Side-Chain Substitutions in an Antibody Against a RelE/ParE Family Toxin

The target is a toxin of the RelE/ParE family, part of a type II toxin-antitoxin system in Runella. The binder is an antibody Fv, made of heavy-chain and light-chain variable domains, each numbered sequentially from its first residue.

Target sequence: MAFQIIYSPNSQEDIREILVYLLDKWGFEASHNFSEFLIDTVDMLVQQPYAGRKHELLSSVREFRVKPHYLVYYSVLEEQQIIHVLNIVDSRRKR

Starting antibody: VH: EVKLEESGGGLVQPGGSMKLSCVASGFDLGKHFMNWVRQSPEKGLEWVAEIINLLGVVGTHYAESVKGRFTISRDDSKSSVYLQMNNLRPEDTGIYYCTRPTKSGLAYWGQGTLVTVSA VL: DIVLTQSPASLAVSLGQRATISCRASESLLRDDKNHLNWFQQKPGQPPKLLIYSASNLQSGVPARFSGSGSGTDFSLNIHPMEEDDIAMYFCQQTYSSTLTFGGGTKLEIK

Backbone model:
């Protein structure tokens, strides 16, 4: 009875932009490290859907940190058993 | 017990096409990047292509020497990665390895499949 | 692309002695106190095997007689003591850029 995760089109674009940025600026290993941190975060959220902090303004939205400085914005659809990933942002550059 | 098994190599004439396959087992292919690396006596080890697969987001990048001629792709339902090679040249001759990177680098390799491009 | 130049191209070492293989990069591989250089071993009929990552870290399952050193543009792989199982080709590889490149290789034999 584990939650399923779905990714919004925005979050998919965010992942592409982050990987392209990391590859271009920081090389092969940086993009691979981000990938592993993100997968670890998503796997943890499946086990603990409410681990993320509630968003300051959007009560249905939660946020959780991906090492070292990214945030995953997501919603928990309890009745459907779905975690809906909305965006992934660099906490230093975008909100 | 990560295993990678390449297939599809053989003899092909210059200008021809060939498709290589890599079947993965012992891990969830959907959570990993995959690469092709080739080896020839003349040029040694050369990285060829990478396919990014992160949570359903697919991206690709290629060595300059193969860009526009080679296409890396994946099929998660078959636990497989592919390399479509078009407009082949003698310089593309070599053993082609499928590899899976980790934080430590290219840690998992298949046994390779031989591609020979000769008139 | 970053060019990696290995030396020597071939090396013969007596059993029990020290083998040293050099790799020089065309530009620095150092970023944030990490050197993005790996070492591989390849025996005939086998794929390359990762030995050393980030210049000096030993990959799991690799014997302690292998060690890596160097920084920036100059790196070395050291094997001491030399054993028969170490007869192989050795390659350096950089992961600094998005385009991975390898050294030309060094053939290691028993003298």
């Amino acid at each position: 009875m584990a939650f399923q995760i779905i990714y919004s089109p925005n979050s998919q674009e965010d992942i592409r932009e982050i990987l392209v940025y990391l590859l271009d600026k920081w090389g092969f290993e940086a993009s691979h490290n981000f990938s592993e941190f993100l997968i670890d975060t998503v796997d943890m959220l499946v086990q603990q859907p409410y681990a993320g902090r509630k968003h300051e303004l959007l009560s249905s939205v939660r946020e959780f940190r991906v090492k070292p400085h990214y945030l995953v914005y997501y919603s928990v659809l309890e009745e459907q058993q779905i975690i809906h990933v909305l965006n992934i942002v660099d906490s230093r550059r975008k909100r | 017990e990560v295993k990678l098994e390449e297939s599809g190599g053989g003899l092909v004439q210059p200008g021809g096409s060939m498709k290589l396959s890599c079947v993965a087992s012992g891990f969830d292919l959907g959570k990993h990047f995959m690469n092709w690396v080739r080896q020839s006596p003349e040029k040694g080890l050369e990285w060829v292509a990478e396919i990014i697969n992160l949570l359903g987001v697919v991206g690709t990048h290629y060595a300059e020497s193969v860009k526009g001629r080679f296409t890396i792709s994946r099929d998660d339902s078959k636990s497989s990665v592919y390399l479509q090679m078009n407009n082949l040249r003698p310089e593309d001759t070599g053993i082609y390895y499928c590899t899976r990177p980790t934080k430590s680098g290219l840690a998992y390799w298949g046994q390779g499949t031989l591609v020979t491009v000769s008139a | 692309d970053i060019v990696l130049t290995q030396s020597p191209a071939s090396l013969a070492v007596s059993l029990g002695q020290r083998a040293t293989i050099s790799c020089r990069a065309s530009e620095s591989l150092l970023r944030d106190d990490k050197n993005h250089l790996n070492w591989f071993q390849q025996k005939p009929g086998q794929p390359p095997k990762l030995l050393i990552y980030s210049a000096s870290n030993l990959q799991s399952g690799v014997p302690a007689r292998f060690s890596g050193s160097g920084s920036g543009t100059d790196f070395s792989l050291n094997i001491h003591p030399m054993e028969e199982d170490d007869i192989a080709m050795y390659f350096c590889q950089q992961t600094y850029s998005s385009t991975l490149t390898f050294g030309g290789g060094t053939k290691l034999e028993i003298k």

The site is mostly helical. It covers the target's Gln12 to Trp26, a short loop at Gly27 and Phe28, and the helix from Glu29 to Ile39, along with Tyr7 on a strand. All structures and changes in binding described here come from computational assessment of predicted interfaces, and none is measured. The starting antibody, which serves as the first running best, cannot be placed on the target with confidence.

Design 1. Taken on its own, heavy-chain F33E appears to disfavor binding in the prediction. It exchanges an aromatic ring in CDR-H1 for a negative charge. Neither version has a reliable position on the target, so the decline cannot be traced to a contact, and Phe33 stays.

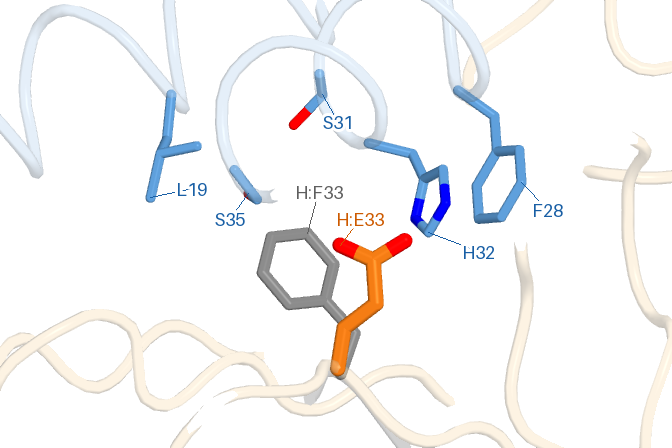
Heavy-chain F33E near the target's Leu19, Phe28, Ser31, His32 and Ser35, with the old side chain gray, the new one orange and target residues blue. Only one of the repeated predictions is pictured each time, with dashes for its possible hydrogen bonds; the discussion ignores those that don't recur across predictions.

Design 2. It seems that the heavy-chain L55K variant binds less strongly than the running best, as modelled. A branched hydrophobic side chain in CDR-H2 becomes long and positively charged. The placement remains uncertain, leaving no contacts to interpret, and lysine is not adopted.

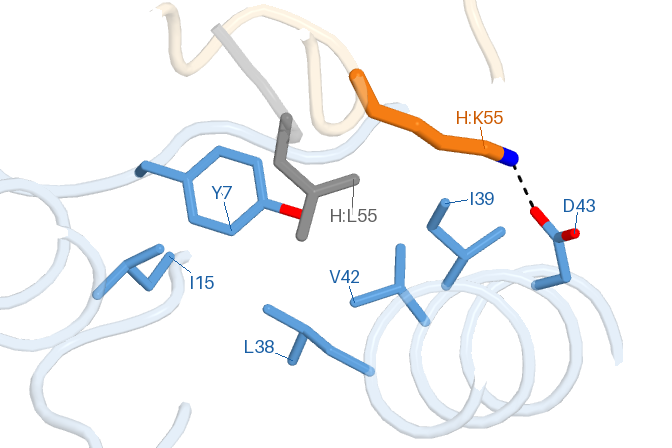
Heavy-chain L55K with the target's Tyr7, Ile15, Leu38, Ile39, Val42 and Asp43.

Design 3. When light-chain T95S is introduced into the running best, predicted binding holds steady. This CDR-L3 substitution removes a methyl group and preserves the hydroxyl. Without a dependable complex, the result says little about either group. The starting antibody remains the running best.

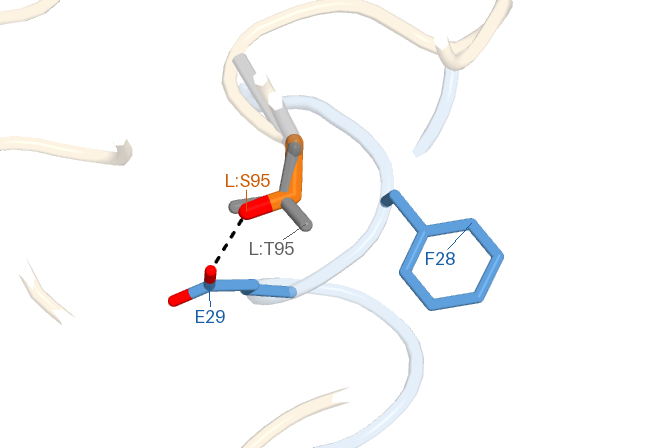
Light-chain T95S beside the target's Phe28 and Glu29.

Design 4. Taken on its own, heavy-chain F33T is predicted to disfavor binding. Threonine is small and polar and, like glutamate, lacks the broad nonpolar face of phenylalanine. That may matter, but the complex is still too uncertain to show why. Phe33 is retained.

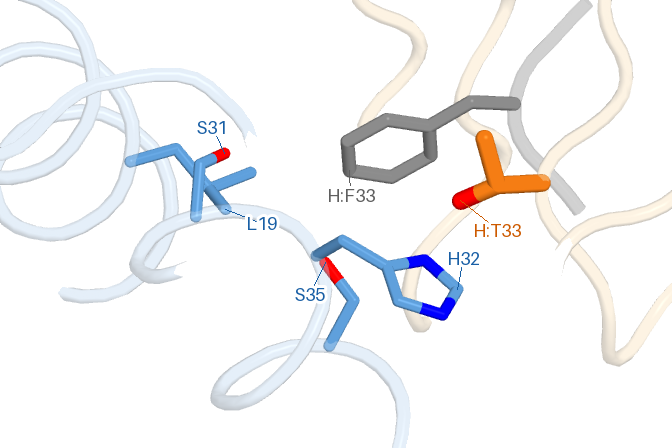
Heavy-chain F33T with the target's Leu19, Ser31, His32 and Ser35.

Design 5. The heavy-chain L55A variant is predicted to bind far more strongly than the running best. The antibody now takes up a well-defined position, in which Ala55 rests against the target's Tyr7 and its backbone forms a hydrogen bond with the target's Gln12. Since leucine and lysine both leave the placement unresolved, a plausible inference is that this part of CDR-H2 needs a small side chain to approach closely. L55A is carried forward in the new running best.

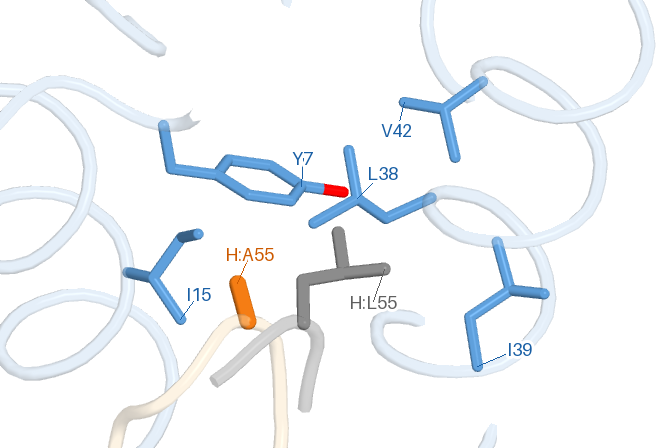
Heavy-chain L55A among the target's Tyr7, Ile15, Leu38, Ile39 and Val42.

Design 6. When light-chain L100Y is introduced, computed binding declines sharply. Leu100, in CDR-L3, lies against the target's Phe28, and tyrosine does the same, while heavy-chain Phe33 adds a contact with the target's Ser31. The contacts alone do not explain so large a loss, although the bulky ring and its hydroxyl may be hard to accommodate beside Phe28. Leucine stays.

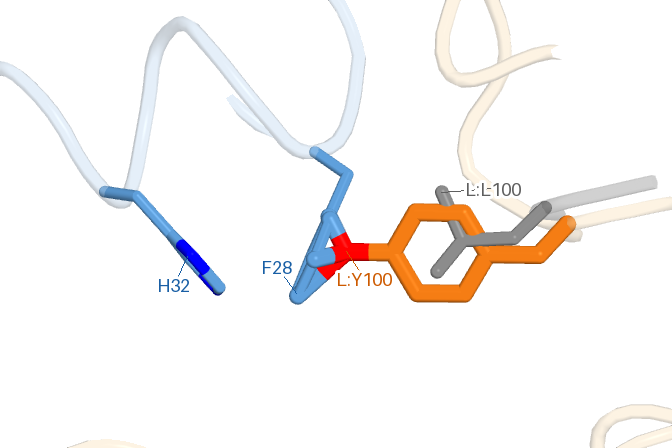
Light-chain L100Y near the target's Phe28 and His32.

Design 7. Taken on its own, heavy-chain P101G appears to be binding-neutral in the model. Pro101, in CDR-H3, sits against the target's Phe28 and His32, which glycine only grazes. Meanwhile, heavy-chain Leu106 reaches Phe28 and heavy-chain Phe33 reaches the target's Ser31. These neighbors may compensate for the missing proline ring. With no net gain, the running best is unchanged.

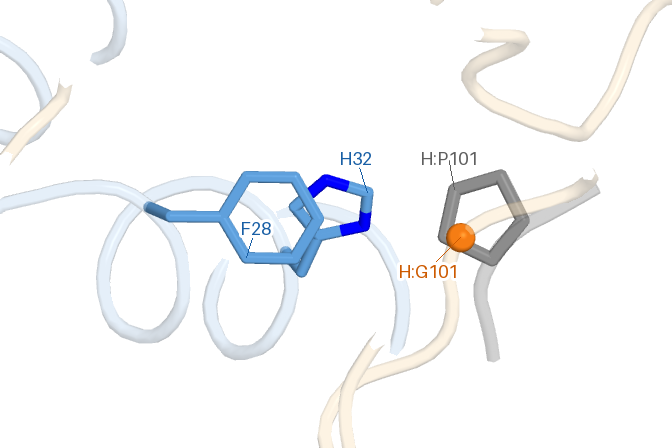
Heavy-chain P101G beside the target's Phe28 and His32.

Design 8. The heavy-chain F33L variant is expected to bind far less strongly than the running best. Phe33 covers the target's His32 and Ser35, whereas leucine reaches only His32. Heavy-chain Glu50 also loses its hydrogen bond to His32, light-chain His36 parts from the target's Glu29, and light-chain Ser97 loses its backbone hydrogen bond with the target's Phe28. A new hydrogen bond from the heavy-chain Thr102 backbone to His32 does not make up the difference. The flat ring probably helps seat both chains in a way that leucine cannot, and it is kept.

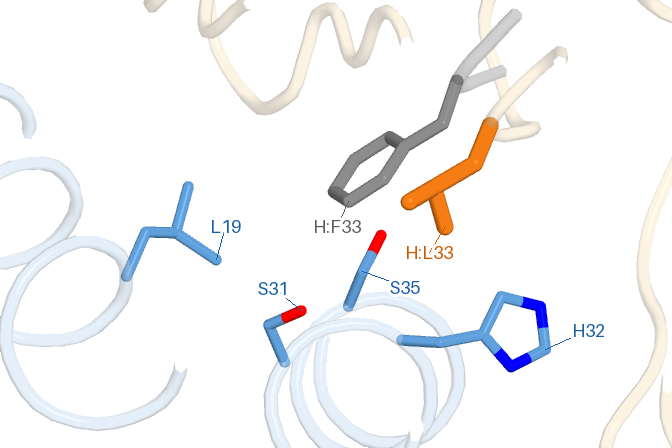
Heavy-chain F33L with the target's Leu19, Ser31, His32 and Ser35.

Design 9. When heavy-chain F33Y is introduced, predicted binding declines. Tyrosine preserves the packing against the target's His32 and Ser35 and adds a hydrogen bond to the backbone of Ser31. Heavy-chain Lys31 also gains a salt bridge with the target's Asp43. These gains do not explain the result, but stripping water from the added hydroxyl may cost more than the new interactions return. Phe33 remains.

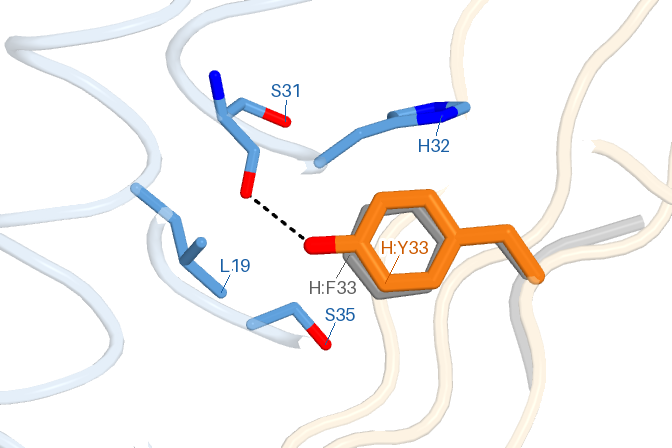
Heavy-chain F33Y near the target's Leu19, Ser31, His32 and Ser35.

Design 10. Light-chain T95S, now tested alongside heavy-chain Ala55, appears to be binding-neutral in the prediction. Threonine and serine both lie against the target's Glu29 and hydrogen-bond to it, suggesting that the hydroxyl is useful and the methyl dispensable. Heavy-chain Ile52 loses contact with the target's Leu19 at no evident net cost. The running best keeps Thr95.

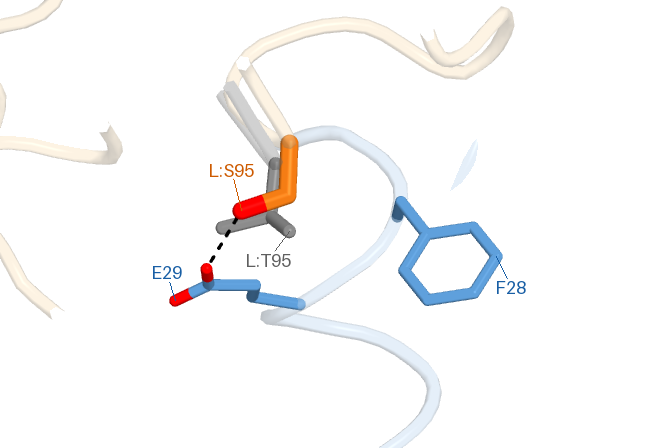
Light-chain T95S with the target's Phe28 and Glu29.

Design 11. It seems that the light-chain L100F variant binds less strongly than the running best, as computed. Phenylalanine maintains leucine's contact with the target's Phe28, and heavy-chain Ile52 again separates from the target's Leu19. That separation also occurs in the neutral Design 10, so it is a doubtful cause. Since both aromatic replacements lower predicted binding, ring bulk is the likelier difficulty, with tyrosine's hydroxyl perhaps adding to it. Leu100 stays.

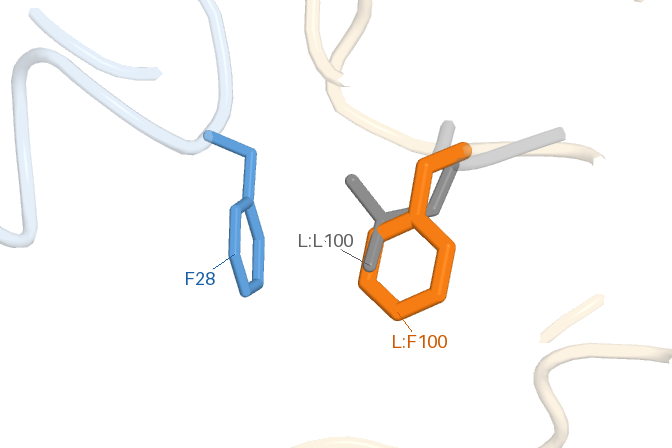
Light-chain L100F beside the target's Phe28.

Design 12. When heavy-chain E50D is introduced, modelled binding declines. Glu50, in CDR-H2, presses against the target's Phe28 and hydrogen-bonds to its His32. Aspartate, one methylene shorter, loses the bond and scarcely reaches Phe28. Light-chain His36 and Thr95 also stop packing against the target's Glu29. In exchange, heavy-chain Phe33 meets Phe28, and heavy-chain Lys31 touches the target's Ile39 and forms a salt bridge with its Asp43. The charge is unchanged, so reach appears to be what counts, and Glu50 is retained.

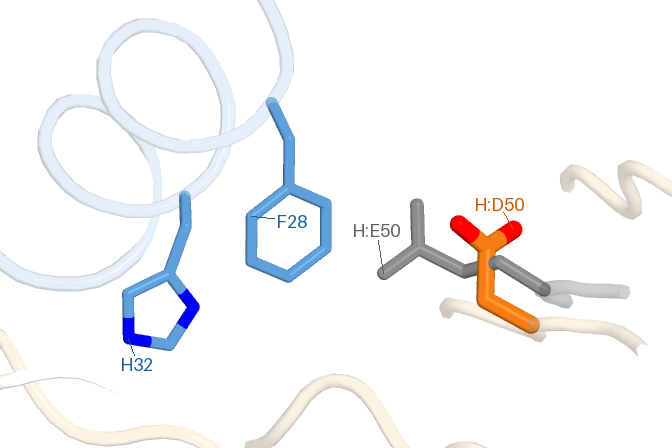
Heavy-chain E50D with the target's Phe28 and His32.

Design 13. Taken on its own, light-chain T95R is predicted to disfavor binding. Arginine might seem a natural partner for the target's Glu29, but no salt bridge forms. Threonine's hydrogen bond and packing there give way to a bond between the two backbones and another to the target's His32, while heavy-chain Pro101 loses contact with the target's Phe28. A short hydroxyl side chain probably fits this space better than a long cation. Thr95 stays.

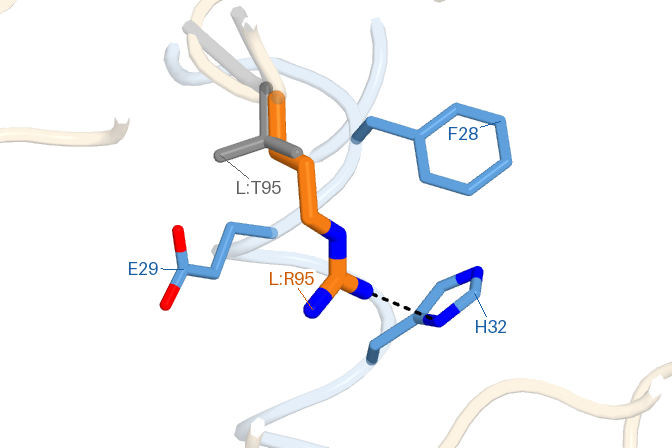
Light-chain T95R among the target's Phe28, Glu29 and His32.

Design 14. The heavy-chain I52T variant is predicted to bind more strongly than the running best. Ile52, in CDR-H2, touches the target's Leu19, whereas threonine makes no persistent contact with the target. The contacts therefore do not account for the gain. Threonine keeps the beta-branched shape in a smaller, more polar form, which may let the loop settle more comfortably. I52T joins L55A in the running best.

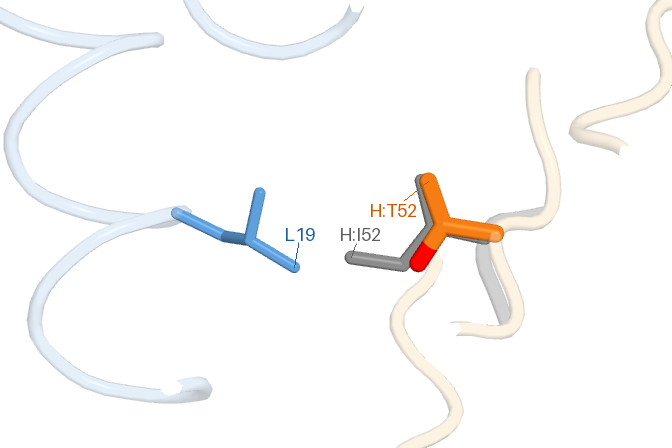
Heavy-chain I52T near the target's Leu19.

Design 15. When heavy-chain L54V is introduced, computed binding declines. Leu54, in CDR-H2, nestles into a largely hydrophobic patch formed by the target's Ile15, Leu19, Phe34, Ser35, Leu38 and Ile39. The shorter valine loses Phe34, Leu38 and Ile39, although heavy-chain Phe33 gains the target's Ser31. Leucine's length appears necessary to fill the space between the helices, and it is kept.

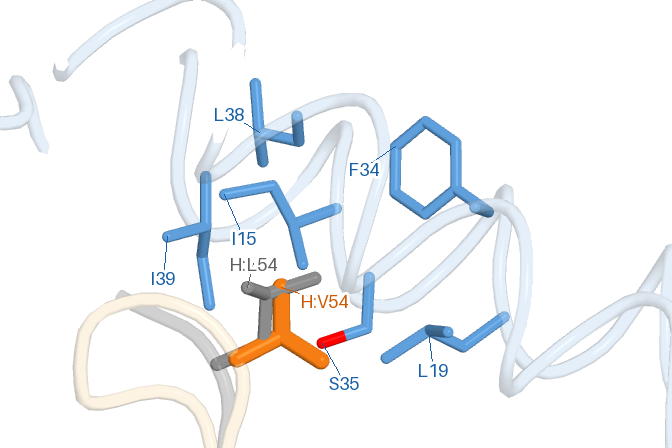
Heavy-chain L54V among the target's Ile15, Leu19, Phe34, Ser35, Leu38 and Ile39.

Design 16. Heavy-chain F33Y, retested with Thr52 in place, again appears to disfavor binding in the model. Both rings lie against the target's His32 and Ser35, but this time tyrosine makes no hydrogen bond to the target. The results in both backgrounds are consistent with a hydroxyl that costs more than it contributes. Phe33 stays.

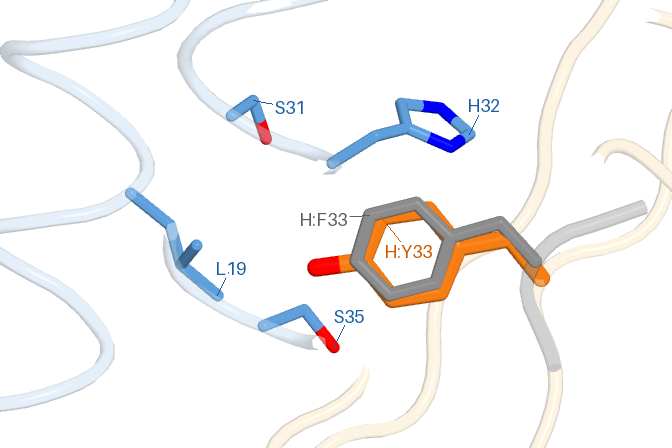
Heavy-chain F33Y with the target's Leu19, Ser31, His32 and Ser35.

Design 17. It seems that the light-chain R31W variant binds less strongly than the running best, according to the prediction. Arg31, in CDR-L1, lies along the target's Trp26 and hydrogen-bonds to its backbone. Tryptophan preserves the packing but loses the bond. Arginine probably suits this helix end because it can both cover the ring and donate to a backbone carbonyl. It is retained.

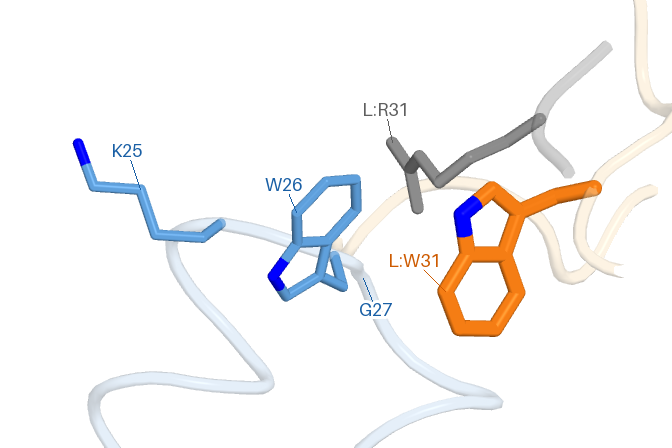
Light-chain R31W beside the target's Lys25, Trp26 and Gly27.

Design 18. When light-chain L100P is introduced, predicted binding improves. Proline keeps leucine's contact with the target's Phe28, which now also meets heavy-chain Trp47 and forms a backbone-to-backbone hydrogen bond with light-chain Thr95. Heavy-chain Phe33 gains the target's Ser31, while light-chain His36 stops packing against the target's Glu29. Compact, rigid proline may shape CDR-L3 so that Phe28 settles farther between the two chains, where larger aromatic residues would crowd it. L100P is carried forward.

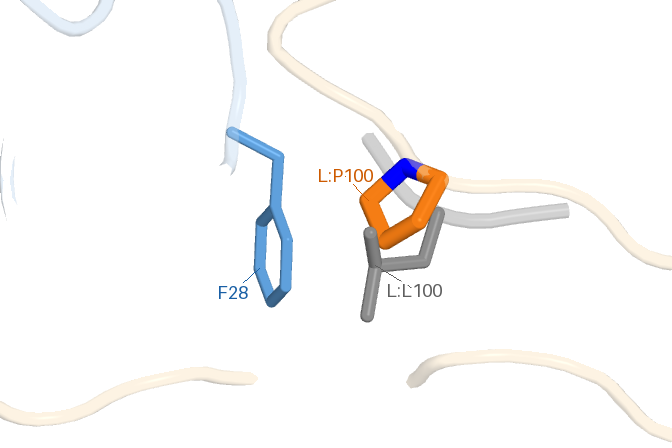
Light-chain L100P beside the target's Phe28.

The best design overall combines heavy-chain I52T and L55A with light-chain L100P. It is predicted to bind far more strongly than the starting antibody, and its interface is modelled with confidence.

Final antibody: VH: EVKLEESGGGLVQPGGSMKLSCVASGFDLGKHFMNWVRQSPEKGLEWVAEITNLAGVVGTHYAESVKGRFTISRDDSKSSVYLQMNNLRPEDTGIYYCTRPTKSGLAYWGQGTLVTVSA VL: DIVLTQSPASLAVSLGQRATISCRASESLLRDDKNHLNWFQQKPGQPPKLLIYSASNLQSGVPARFSGSGSGTDFSLNIHPMEEDDIAMYFCQQTYSSTPTFGGGTKLEIK

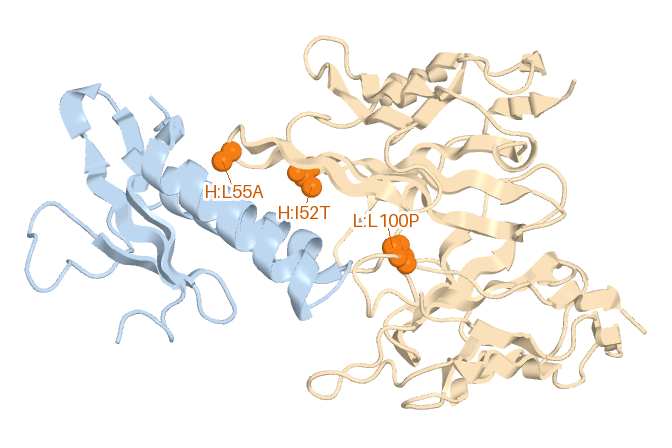
The whole final complex, with the target pale blue, the antibody pale orange and the side chains that differ from the start shown as orange spheres.

The predictions favor a binder that fills the target's hydrophobic patch and encloses its Phe28. At the patch, they favor leucine at heavy-chain position 54 for its reach and a small alanine at 55 beside the target's Tyr7. Threonine is preferred to isoleucine at heavy-chain 52, despite making no lasting contact. Around the target's Phe28, they favor a compact proline at light-chain 100, next to heavy-chain Trp47. The target's His32 is best served by phenylalanine at heavy-chain 33 and by a glutamate at 50, which is long enough to hydrogen-bond to it.

Nearby polar contacts call for threonine or serine at light-chain 95, facing the target's Glu29, and arginine at light-chain 31, against its Trp26. Heavy-chain 101 tolerates either proline or glycine. Other contacts are present but untested, including heavy-chain Val57 against the target's Gln12, Ile15 and Arg16, heavy-chain Lys103 against its Glu36, and heavy-chain His61 and light-chain Ser98 against its Leu23.

The predictions argue against long side chains at heavy-chain 55 or light-chain 95, aromatic rings at light-chain 100 and tryptophan at light-chain 31. They also disfavor shortening heavy-chain Glu50 or Leu54 and replacing heavy-chain Phe33, even with tyrosine. On this target, they favor a close fit of size and shape over simply adding hydrogen bonds or salt bridges.